# A minibinder for a Cystobacterineae transporter

The target is a transporter from Cystobacterineae.

Target sequence: MRTSLLVLTLFSMPALAASPLTGLLAEYETGPAAIFQNDGRYGPSGTSYSAEDLQQNATLYRTWRAAVEARLGARHGLILLYAPFDVTTRTTLSRDIDFRGTVFPAGTVVDSRYLFDGFRGSYLFRLIDGERFKWDIGASVQIRNALVGWGAVDGSRYSQESDIGVVGALKTRLRYELPSRVWAGLEADALSTFGLVGNTTGGIYDVALTLGVPLNTRGDVNAYARLRLLGGGADVTRRNIYNWGNFGFAVLGVQADLVSLVERGLSTP

Starting binder sequence: MEKLLRFFFNGAGGKPYEGSPFNSKRDYISLDELKDLLKESKKEIKEVKDKIKKKIYLIFYYIFKIIYKVLKGAQ

Predicted complex (target, then binder):
């Protein structure tokens, strides 16, 4: 107890409160997203279905994210992330599917909506602050706004399941800068309940690899390319709800340090 | 190639679904559409005169072609 609890206490509370703002990093990224897996079963008589049943595995979606990180002192980071994902896919069903007690027969043209909007707050502590290498660890809390909906295009049938919840995760982030000033990064958020929270078994993961380059001499504006694997879901046995997703992203983005840009603007002619 | 880049990186597209019970927009490209856009993009790239632009378009062409092959293989 004593050593581990003391270390956590020393890292988190007093140093954060006293620390000056040393950076304000804004990020925006966009690009294609793919659904590799989107399994669902809803209701006591629900059909187990897959992304293939909805043509989601044969579809490339558009996505975006925005984030702001406040750097505080030498070692602290606070991140706010908005990561919307709200897609509707139209397909003709190849088989009967019972969704939440509504049967959608084979041959029905349906719109299937998958909404997974995320607001995530993160705290990171910089364990290693080297000249070329940085390693951060911490935790995230995400508000999950989710909806799975099915509607026949002819208006004959409609059903949806919605939920809002909170999910916690552990977070790590690595950054390495080459002599050329090209940089590479790894970020990951992950946690699993392992069935320890109510009648719910679930998990979340968000893992990304990044390659970036500075767009200006000071390096306070960067462009990057990123590959991301995002997924998770829940099995809420008491409610007869199961969903599990596995999504891939290939995106481009821009990151700017707003504190550095303001300081430069005040100092230059 | 320009159509693909504008759709995924400039926010172009997203046409309304006619008759959608969710009032949704079509914010996707199917594999069949991607296949056709890649054929169109290959022809477009052959006609690009600017050497730097041509290289950039070729990089994106092969990126989207890899994405197509991955999604097709997962079928």
């Amino acid at each position: 107890m004593r050593t581990s609890l003391l270390v956590l206490t020393l890292f988190s509370m007093p140093a954060l409160a006293a620390s000056p703002l040393t950076g304000l990093l804004a990020e925006y990224e966009t690009g294609p997203a793919a659904i590799f897996q989107n399994d669902g079963r809803y209701g006591p008589s629900g059909t187990s279905y897959s992304a293939e049943d909805l043509q989601q595995n044969a579809t490339l979606y558009r996505t975006w994210r925005a984030a702001v990180e406040a750097r505080l002192g030498a070692r602290h980071g606070l991140i706010l992330l908005y990561a919307p994902f709200d897609v509707t896919t139209r397909t003709t069903l190849s088989r009967d599917i019972d969704f939440r007690g509504t049967v959608f027969p084979a041959g029905t043209v349906v719109d299937s909506r998958y909404l997974f909007d995320g607001f995530r707050g993160s705290y990171l502590f910089r364990l290693i602050d080297g000249e070329r290498f940085k390693w951060d660890i911490g935790a995230s809390v995400q508000i999950r706004n989710a909806l799975v909906g099915w509607g026949a295009v002819d208006g004959s049938r409609y059903s949806q399941e919605s939920d809002i919840g909170v999910v916690g995760a552990l977070k790590t982030r690595l950054r390495y800068e080459l002599p050329s000033r090209v940089w590479a990064g790894l970020e990951a958020d992950a946690l699993s309940t392992f069935g320890l929270v109510g009648n719910t078994t679930g998990g979340i993961y968000d893992v990304a690899l990044t390659l970036g380059v500075p767009l200006n001499t000071r390096g306070d504006v960067n462009a990057y390319a990123r590959l991301r694997l995002l997924g998770g879901g829940a099995d809420v046995t008491r409610r007869n709800i199961y969903n599990w997703g596995n999504f891939g992203f290939a995106v481009l983005g821009v990151q700017a340090d707003l504190v550095s840009l303001v300081e430069r603007g005040l100092s230059t002619p | 190639m320009e159509k693909l880049l504008r759709f995924f990186f400039n926010g172009a597209g997203g046409k309304p679904y006619e008759g959608s019970p969710f009032n949704s927009k079509r914010d996707y490209i199917s594999l069949d559409e991607l296949k056709d856009l890649l054929k169109e993009s290959k022809k477009e790239i052959k006609e690009v005169k600017d050497k730097i632009k041509k290289k950039i378009y070729l990089i994106f062409y092969y990126i989207f072609k890899i994405i197509y092959k991955v999604l097709k293989g997962a079928q």

Every structure and every change in binding described here comes from computation, not measurement.

## The binder's third and first helices and a nearby loop

Problem: L71, in the binder's third helix, rests against target A34 and F36. Does L71V give better predicted affinity than the starting design has?

Solution: Yes, predicted affinity is better, and this variant becomes the running best. V71 only grazes target A34, F36, N57 and L60, while binder A74 now meets F36. The shorter side chain may let the end of the helix settle closer to that ring.

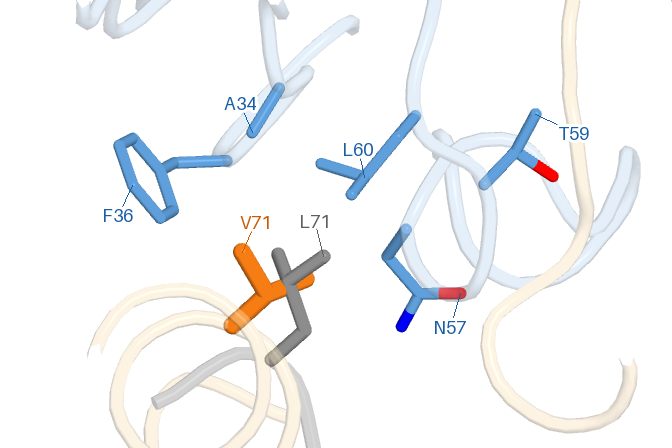
L71V, with the old side chain in gray, the new one in orange, and target A34, F36, N57, T59 and L60 in blue. Here and below, any dashes link polar atoms that lie close in one sampled model; the description keeps to bonds found in a majority of the models.

Problem: F8, in the binder's first helix, lies against target G31, P32, L60 and R62, and its backbone hydrogen-bonds to target T30. What happens to binding if we go with F8W?

Solution: Predicted binding gets much weaker, and the running best is unchanged. The variant cannot be placed reliably on the target, so there are no new contacts to interpret. The larger ring may be hard to accommodate in this particular sequence.

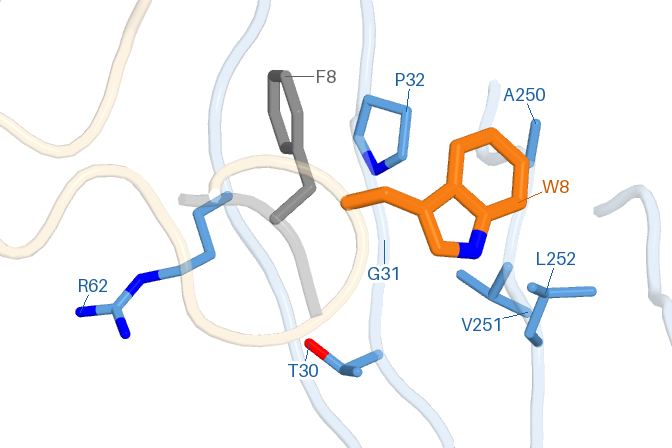
F8W with target T30, G31, P32, R62, A250, V251 and L252.

Problem: Binder A12, in the loop after the first helix, hydrogen-bonds to target R62 through its backbone. Is A12Q affinity-enhancing, affinity-reducing or affinity-neutral?

Solution: It is predicted to be affinity-neutral and is not kept. Q12 makes the same backbone bond, which probably depends little on whether the side chain is alanine or glutamine.

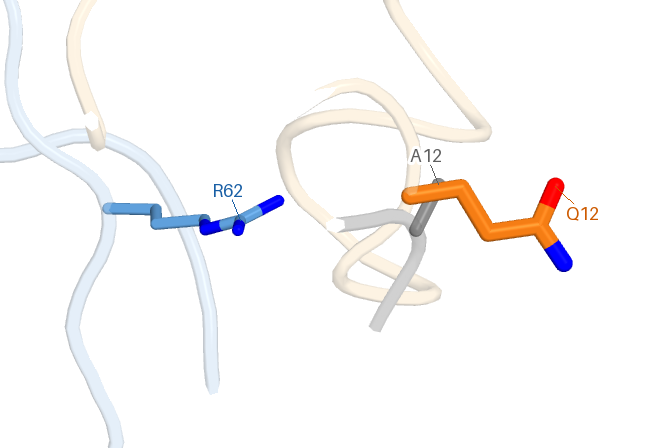
A12Q beside target R62.

Problem: In the binder's first helix, R6 has no lasting contact with the target, while F8 touches target T30, G31, P32, L60 and R62. What verdict would you give R6N together with F8W?

Solution: Favourable; predicted binding goes up, and both substitutions join L71V in the running best. W8 spreads across target T30, G31, P32, A250, V251 and L252, keeping its backbone bond and adding a side-chain hydrogen bond to the backbone of T30. Binder F7 gains contact with target P32, L60 and Y61 but loses its backbone bond to R62, and binder F9 leaves target G31 and L252.

Tryptophan's broad ring and NH group plausibly suit this patch, where glycine leaves the strand exposed. Yet F8W alone fares badly, so its success appears to depend on R6N. N6 makes no lasting target contact either, so the contacts do not explain that dependence.

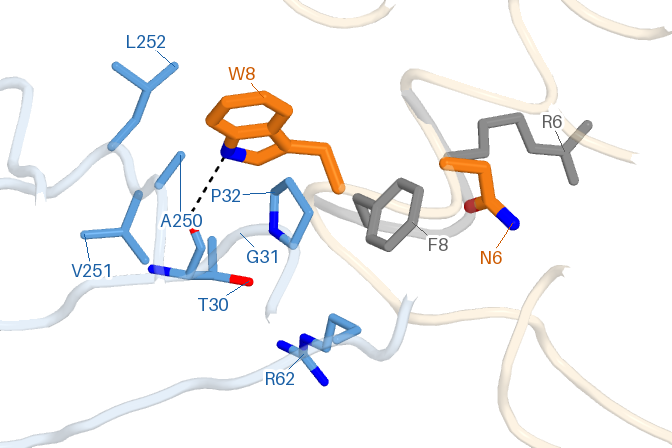
F8W and R6N with target T30, G31, P32, R62, A250, V251 and L252.

## The binder's long loop and its tail

Problem: F22, in the binder's long loop, nestles among target D111, R113, G149, W150 and Y158. Q75, at the binder's tail, touches target N57 and hydrogen-bonds to its backbone. Does F22S with Q75M give better affinity than the running best has?

Solution: No, predicted affinity is far poorer, and neither substitution is kept. S22 has no stable hold on the target, while M75 touches target N57 and A58 without the hydrogen bond. Binder S20 loses its bond to target D111, and binder P21 leaves target G151 and Y158, although binder D27 gains a backbone bond to target R62. Losing an aromatic anchor for the loop is the likeliest cause, but neither substitution is tested alone.

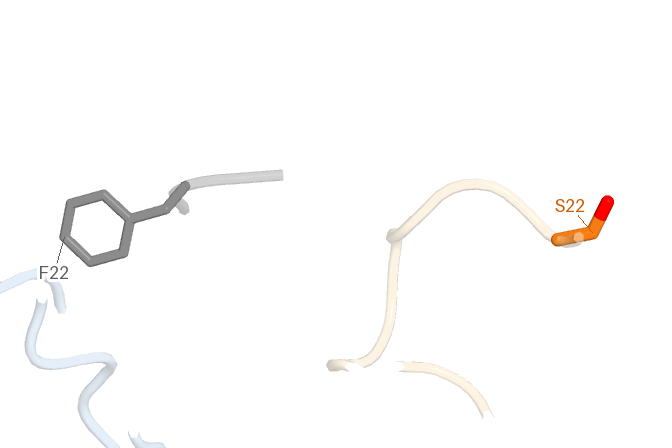
F22S, with the previous binder superimposed on the new pose.

Problem: Binder Y17, in the same loop, leans on target T88 and R90. What happens to binding with Y17L?

Solution: It is predicted to improve, and Y17L enters the running best. L17 touches the same residues, and elsewhere binder W8 gains a backbone-to-backbone hydrogen bond with target G31. Leucine may fit the methyl group of T88 and the hydrocarbon stretch of R90 well enough that tyrosine's ring and hydroxyl are unnecessary.

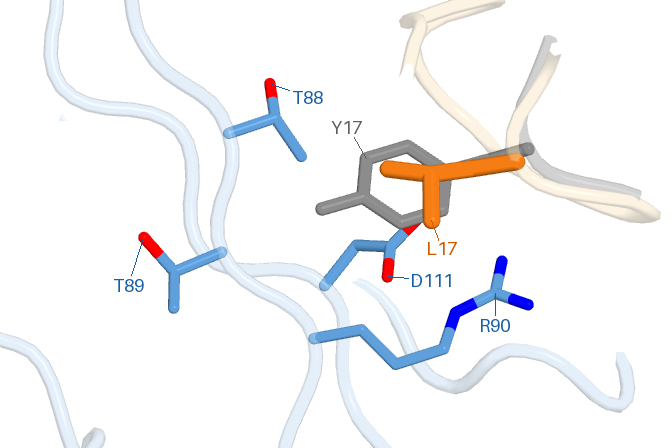
Y17L with target T88, T89, R90 and D111.

Problem: Further along the loop, binder S24 touches target T88 and hydrogen-bonds to it. Would you categorise S24H as enhancing affinity, reducing it or leaving it alone?

Solution: Computed affinity stays about level, so serine remains. H24 preserves the interactions with T88 and also reaches target R113. Either polar side chain can supply the hydrogen bond, and the extra reach seems to add little.

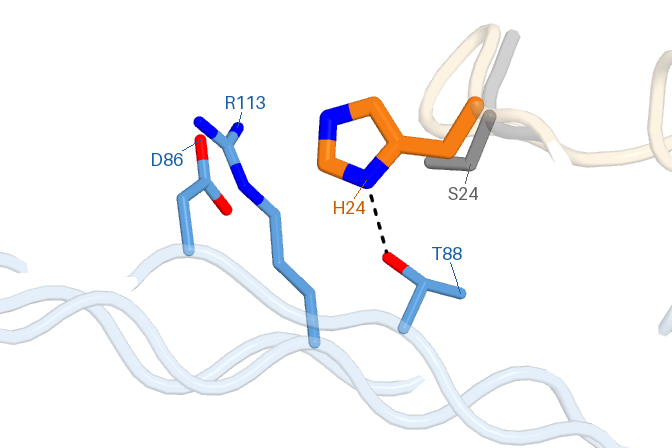
S24H with target D86, T88 and R113.

## Around target L60 and P32

Problem: Binder K25, in the long loop, makes no persistent target contact, while F64, in the binder's third helix, sits against target L60. What is the verdict on K25N with F64G?

Solution: Unfavourable; predicted binding goes down, and the pair is dropped. N25 merely brushes target T88, and G64 no longer reaches the target. Binder I29 also loses contact with target L60, and binder W8 no longer lies against target T30. Glycine removes a hydrophobic side chain and tends to destabilise helices, which makes F64G the likelier cause, though K25N may contribute.

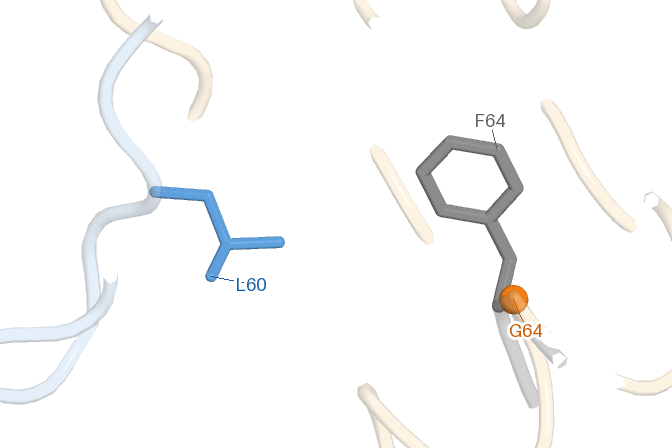
F64G beside target L60.

Problem: Binder W8 covers target T30 to P32 and A250 to L252, and G19, in the binder's long loop, lightly touches target R90 and V153. Does W8F with G19D give better affinity than the running best has?

Solution: No, predicted affinity is about equal, and the running best stands. F8 keeps backbone bonds to target T30 and G31, and its ring lies against G31, P32, L60, Y61 and R62. Binder F7 loses target P32, and D19 stays as marginal as the glycine was. In this sequence, which carries N6, phenylalanine seems to offer a comparable fit, although its effect cannot be separated from that of G19D.

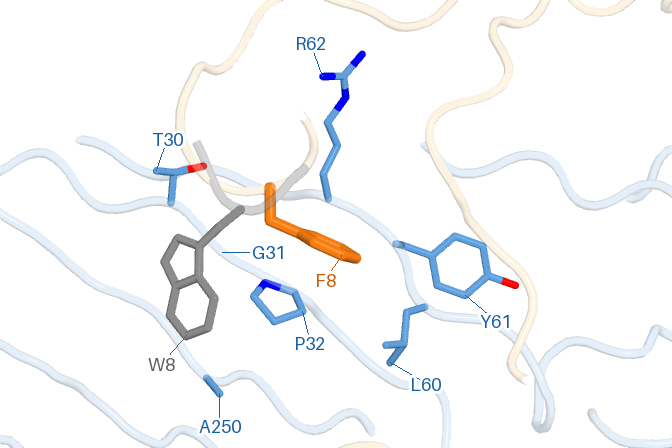
W8F with target T30, G31, P32, L60, Y61, R62 and A250.

Problem: Again, binder W8 spans the target strands bearing P32 and L252, and binder G19 skims target R90 and V153. What happens to binding if we pair W8M with G19D?

Solution: Modelled binding gets weaker, so W8 and G19 stay. M8 keeps the backbone bond to target T30 and touches G31, P32 and L252, but lacks tryptophan's other hydrogen bonds. D19 still makes only glancing contact, and binder I67 gains target A250. This variant differs from the previous one only at position 8, which suggests that a flat aromatic ring suits the site better than a flexible chain.

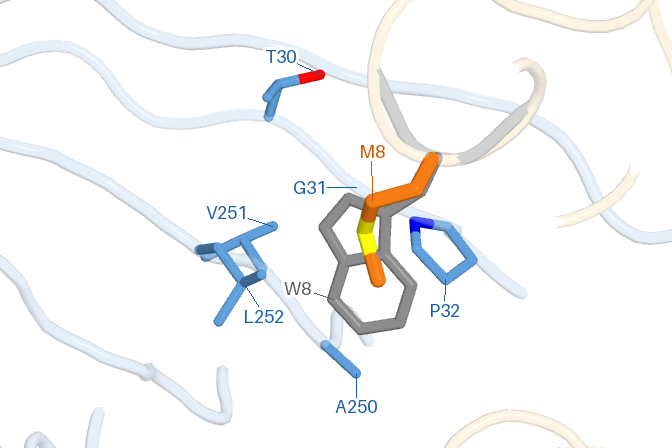
W8M with target T30, G31, P32, A250, V251 and L252.

Problem: L31, in the binder's second helix, touches target A58 and pairs with its backbone. F60, in the binder's third helix, meets target L252. Is L31M with F60A affinity-enhancing, affinity-reducing or affinity-neutral?

Solution: The pair is affinity-neutral in the prediction and is not carried forward. M31 keeps the interactions with A58 and extends to target T59 and L60. A60 falls short of the target, and binder F64 loses target L60. A gain may offset a loss, or both substitutions may matter little.

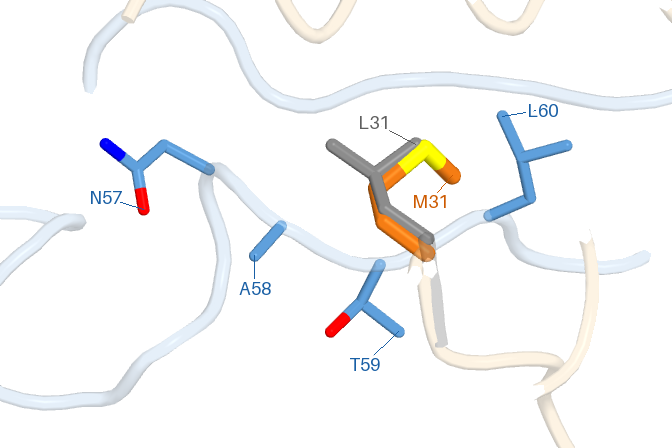
L31M with target N57, A58, T59 and L60.

Problem: F9, in the binder's first helix, rests on target T30 and hydrogen-bonds through its backbone to target R62. What verdict does F9S earn?

Solution: Strongly unfavourable; predicted binding falls a long way, and F9 stays. S9 makes no lasting target contact, and binder F7 comes away from target P32, L60 and Y61. Binder D27 gains a backbone bond and a salt bridge with target R62, and binder V71 settles on target A34, but these do not compensate. The F9 ring probably helps position the first helix, so its importance extends beyond its own contacts.

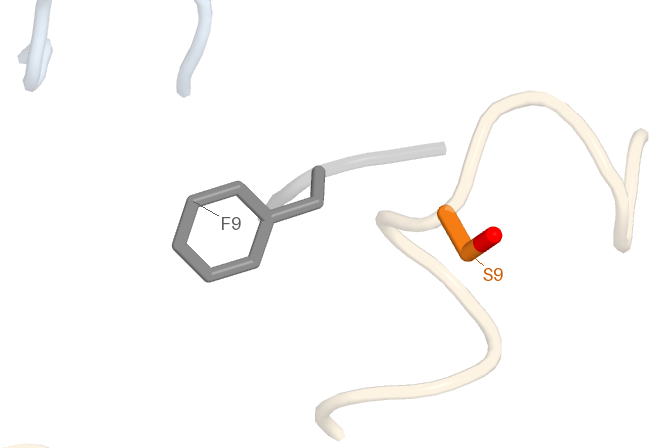
F9S, with the previous binder overlaid on the new pose.

## Around target D111, T59 and R62

Problem: S20, in the binder's long loop, hydrogen-bonds to target D111. Does S20N give better affinity than the running best has?

Solution: No, computed affinity is poorer, and serine is retained. N20 still bonds to D111, so the contacts do not explain the decline. The longer side chain may need a less comfortable geometry to make that bond.

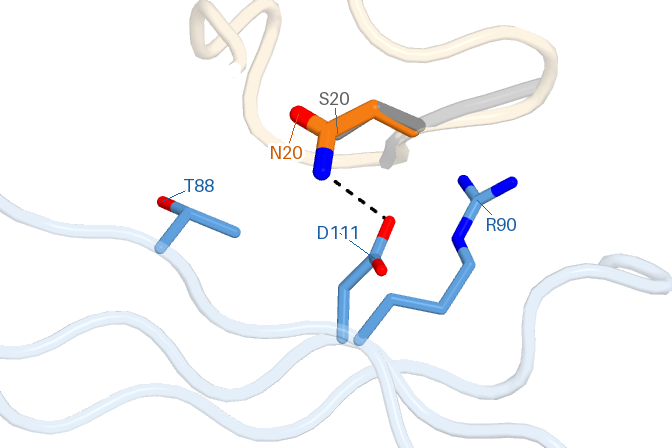
S20N with target T88, R90 and D111.

Problem: Binder S30, just before the second helix, makes only faint contact with target A58 and T59. What happens to binding with S30H?

Solution: Nothing really; predicted binding is roughly unchanged, and the substitution is not kept. H30 forms a hydrogen bond to target T59, while the side chain of binder I29 slips off target L60. The changes may cancel, and a hydrogen bond often gains little when it replaces one with water.

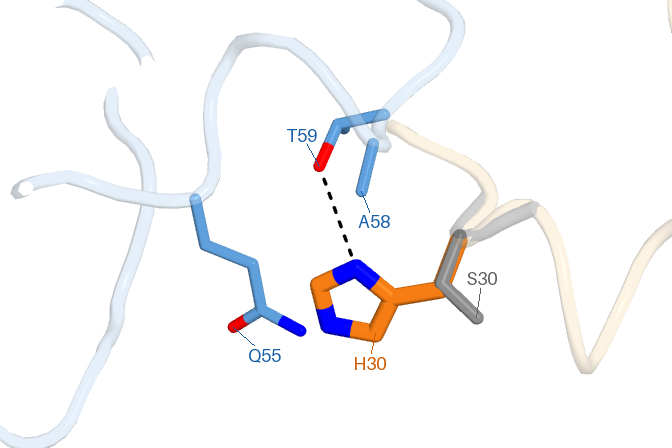
S30H with target Q55, A58 and T59.

Problem: F7, in the binder's first helix, lies across target P32, L60, Y61 and R62, and G11, in the following loop, just reaches target R62. How would you categorise the effect of F7M with G11W on affinity?

Solution: The pair is predicted to be affinity-reducing, and the running best stands. M7 keeps target L60, Y61 and R62 but loses P32, while W11 meets target Y28. Target R62 trades its bond to the backbone of binder F9 for bonds to binder N10 and D27, including a salt bridge with D27. The side chains of binder I29 and F64 leave target L60. Looser hydrophobic contact may be responsible, or the loop may need glycine's flexibility; this variant cannot tell them apart.

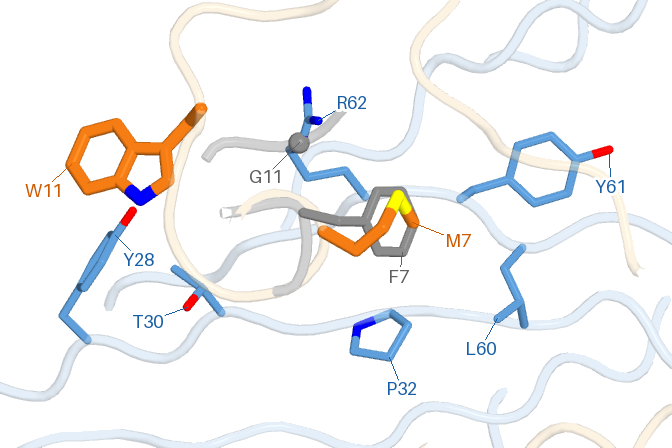
F7M and G11W with target Y28, T30, P32, L60, Y61 and R62.

## The whole interface

The best design overall carries R6N, F8W, Y17L and L71V. It is predicted to bind far better than the starting design, and its interface is modelled with confidence.

Final binder sequence: MEKLLNFWFNGAGGKPLEGSPFNSKRDYISLDELKDLLKESKKEIKEVKDKIKKKIYLIFYYIFKIIYKVVKGAQ

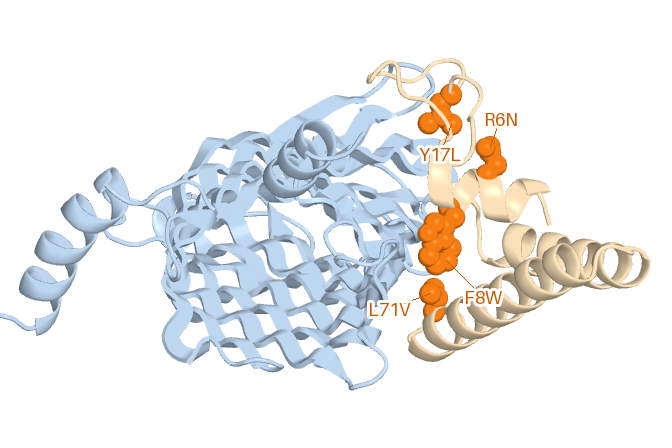
The final complex, with the target in pale blue, the binder in pale orange and the side chains that differ from the start as orange spheres.

The predictions favour aromatic residues at binder positions 7, 8 and 9, facing the target strands around T30 to P32 and Y61 to R62. Position 8 does well with tryptophan when N6 accompanies it, and phenylalanine does better there than methionine. In the binder's long loop, they favour the ring of F22 against target G149, W150 and Y158, a small serine at position 20 to bond with target D111, and leucine over tyrosine at position 17. Position 24 accepts serine or histidine as a hydrogen-bond partner for target T88.

Binder I29 and L31 pair with the target's backbone at L60 and A58. In the third helix, the preferred design keeps hydrophobic F64 and I67 against target L60 and has the compact valine at position 71.

The predictions argue against serine at position 9, asparagine at 20, and W8 alongside R6. On the less certain evidence of paired substitutions, they also discourage stripping the rings from F22 or F64, or combining M7 with W11. Added hydrogen bonds and salt bridges are no guarantee of better predicted binding, especially when hydrophobic contact is lost at the same time.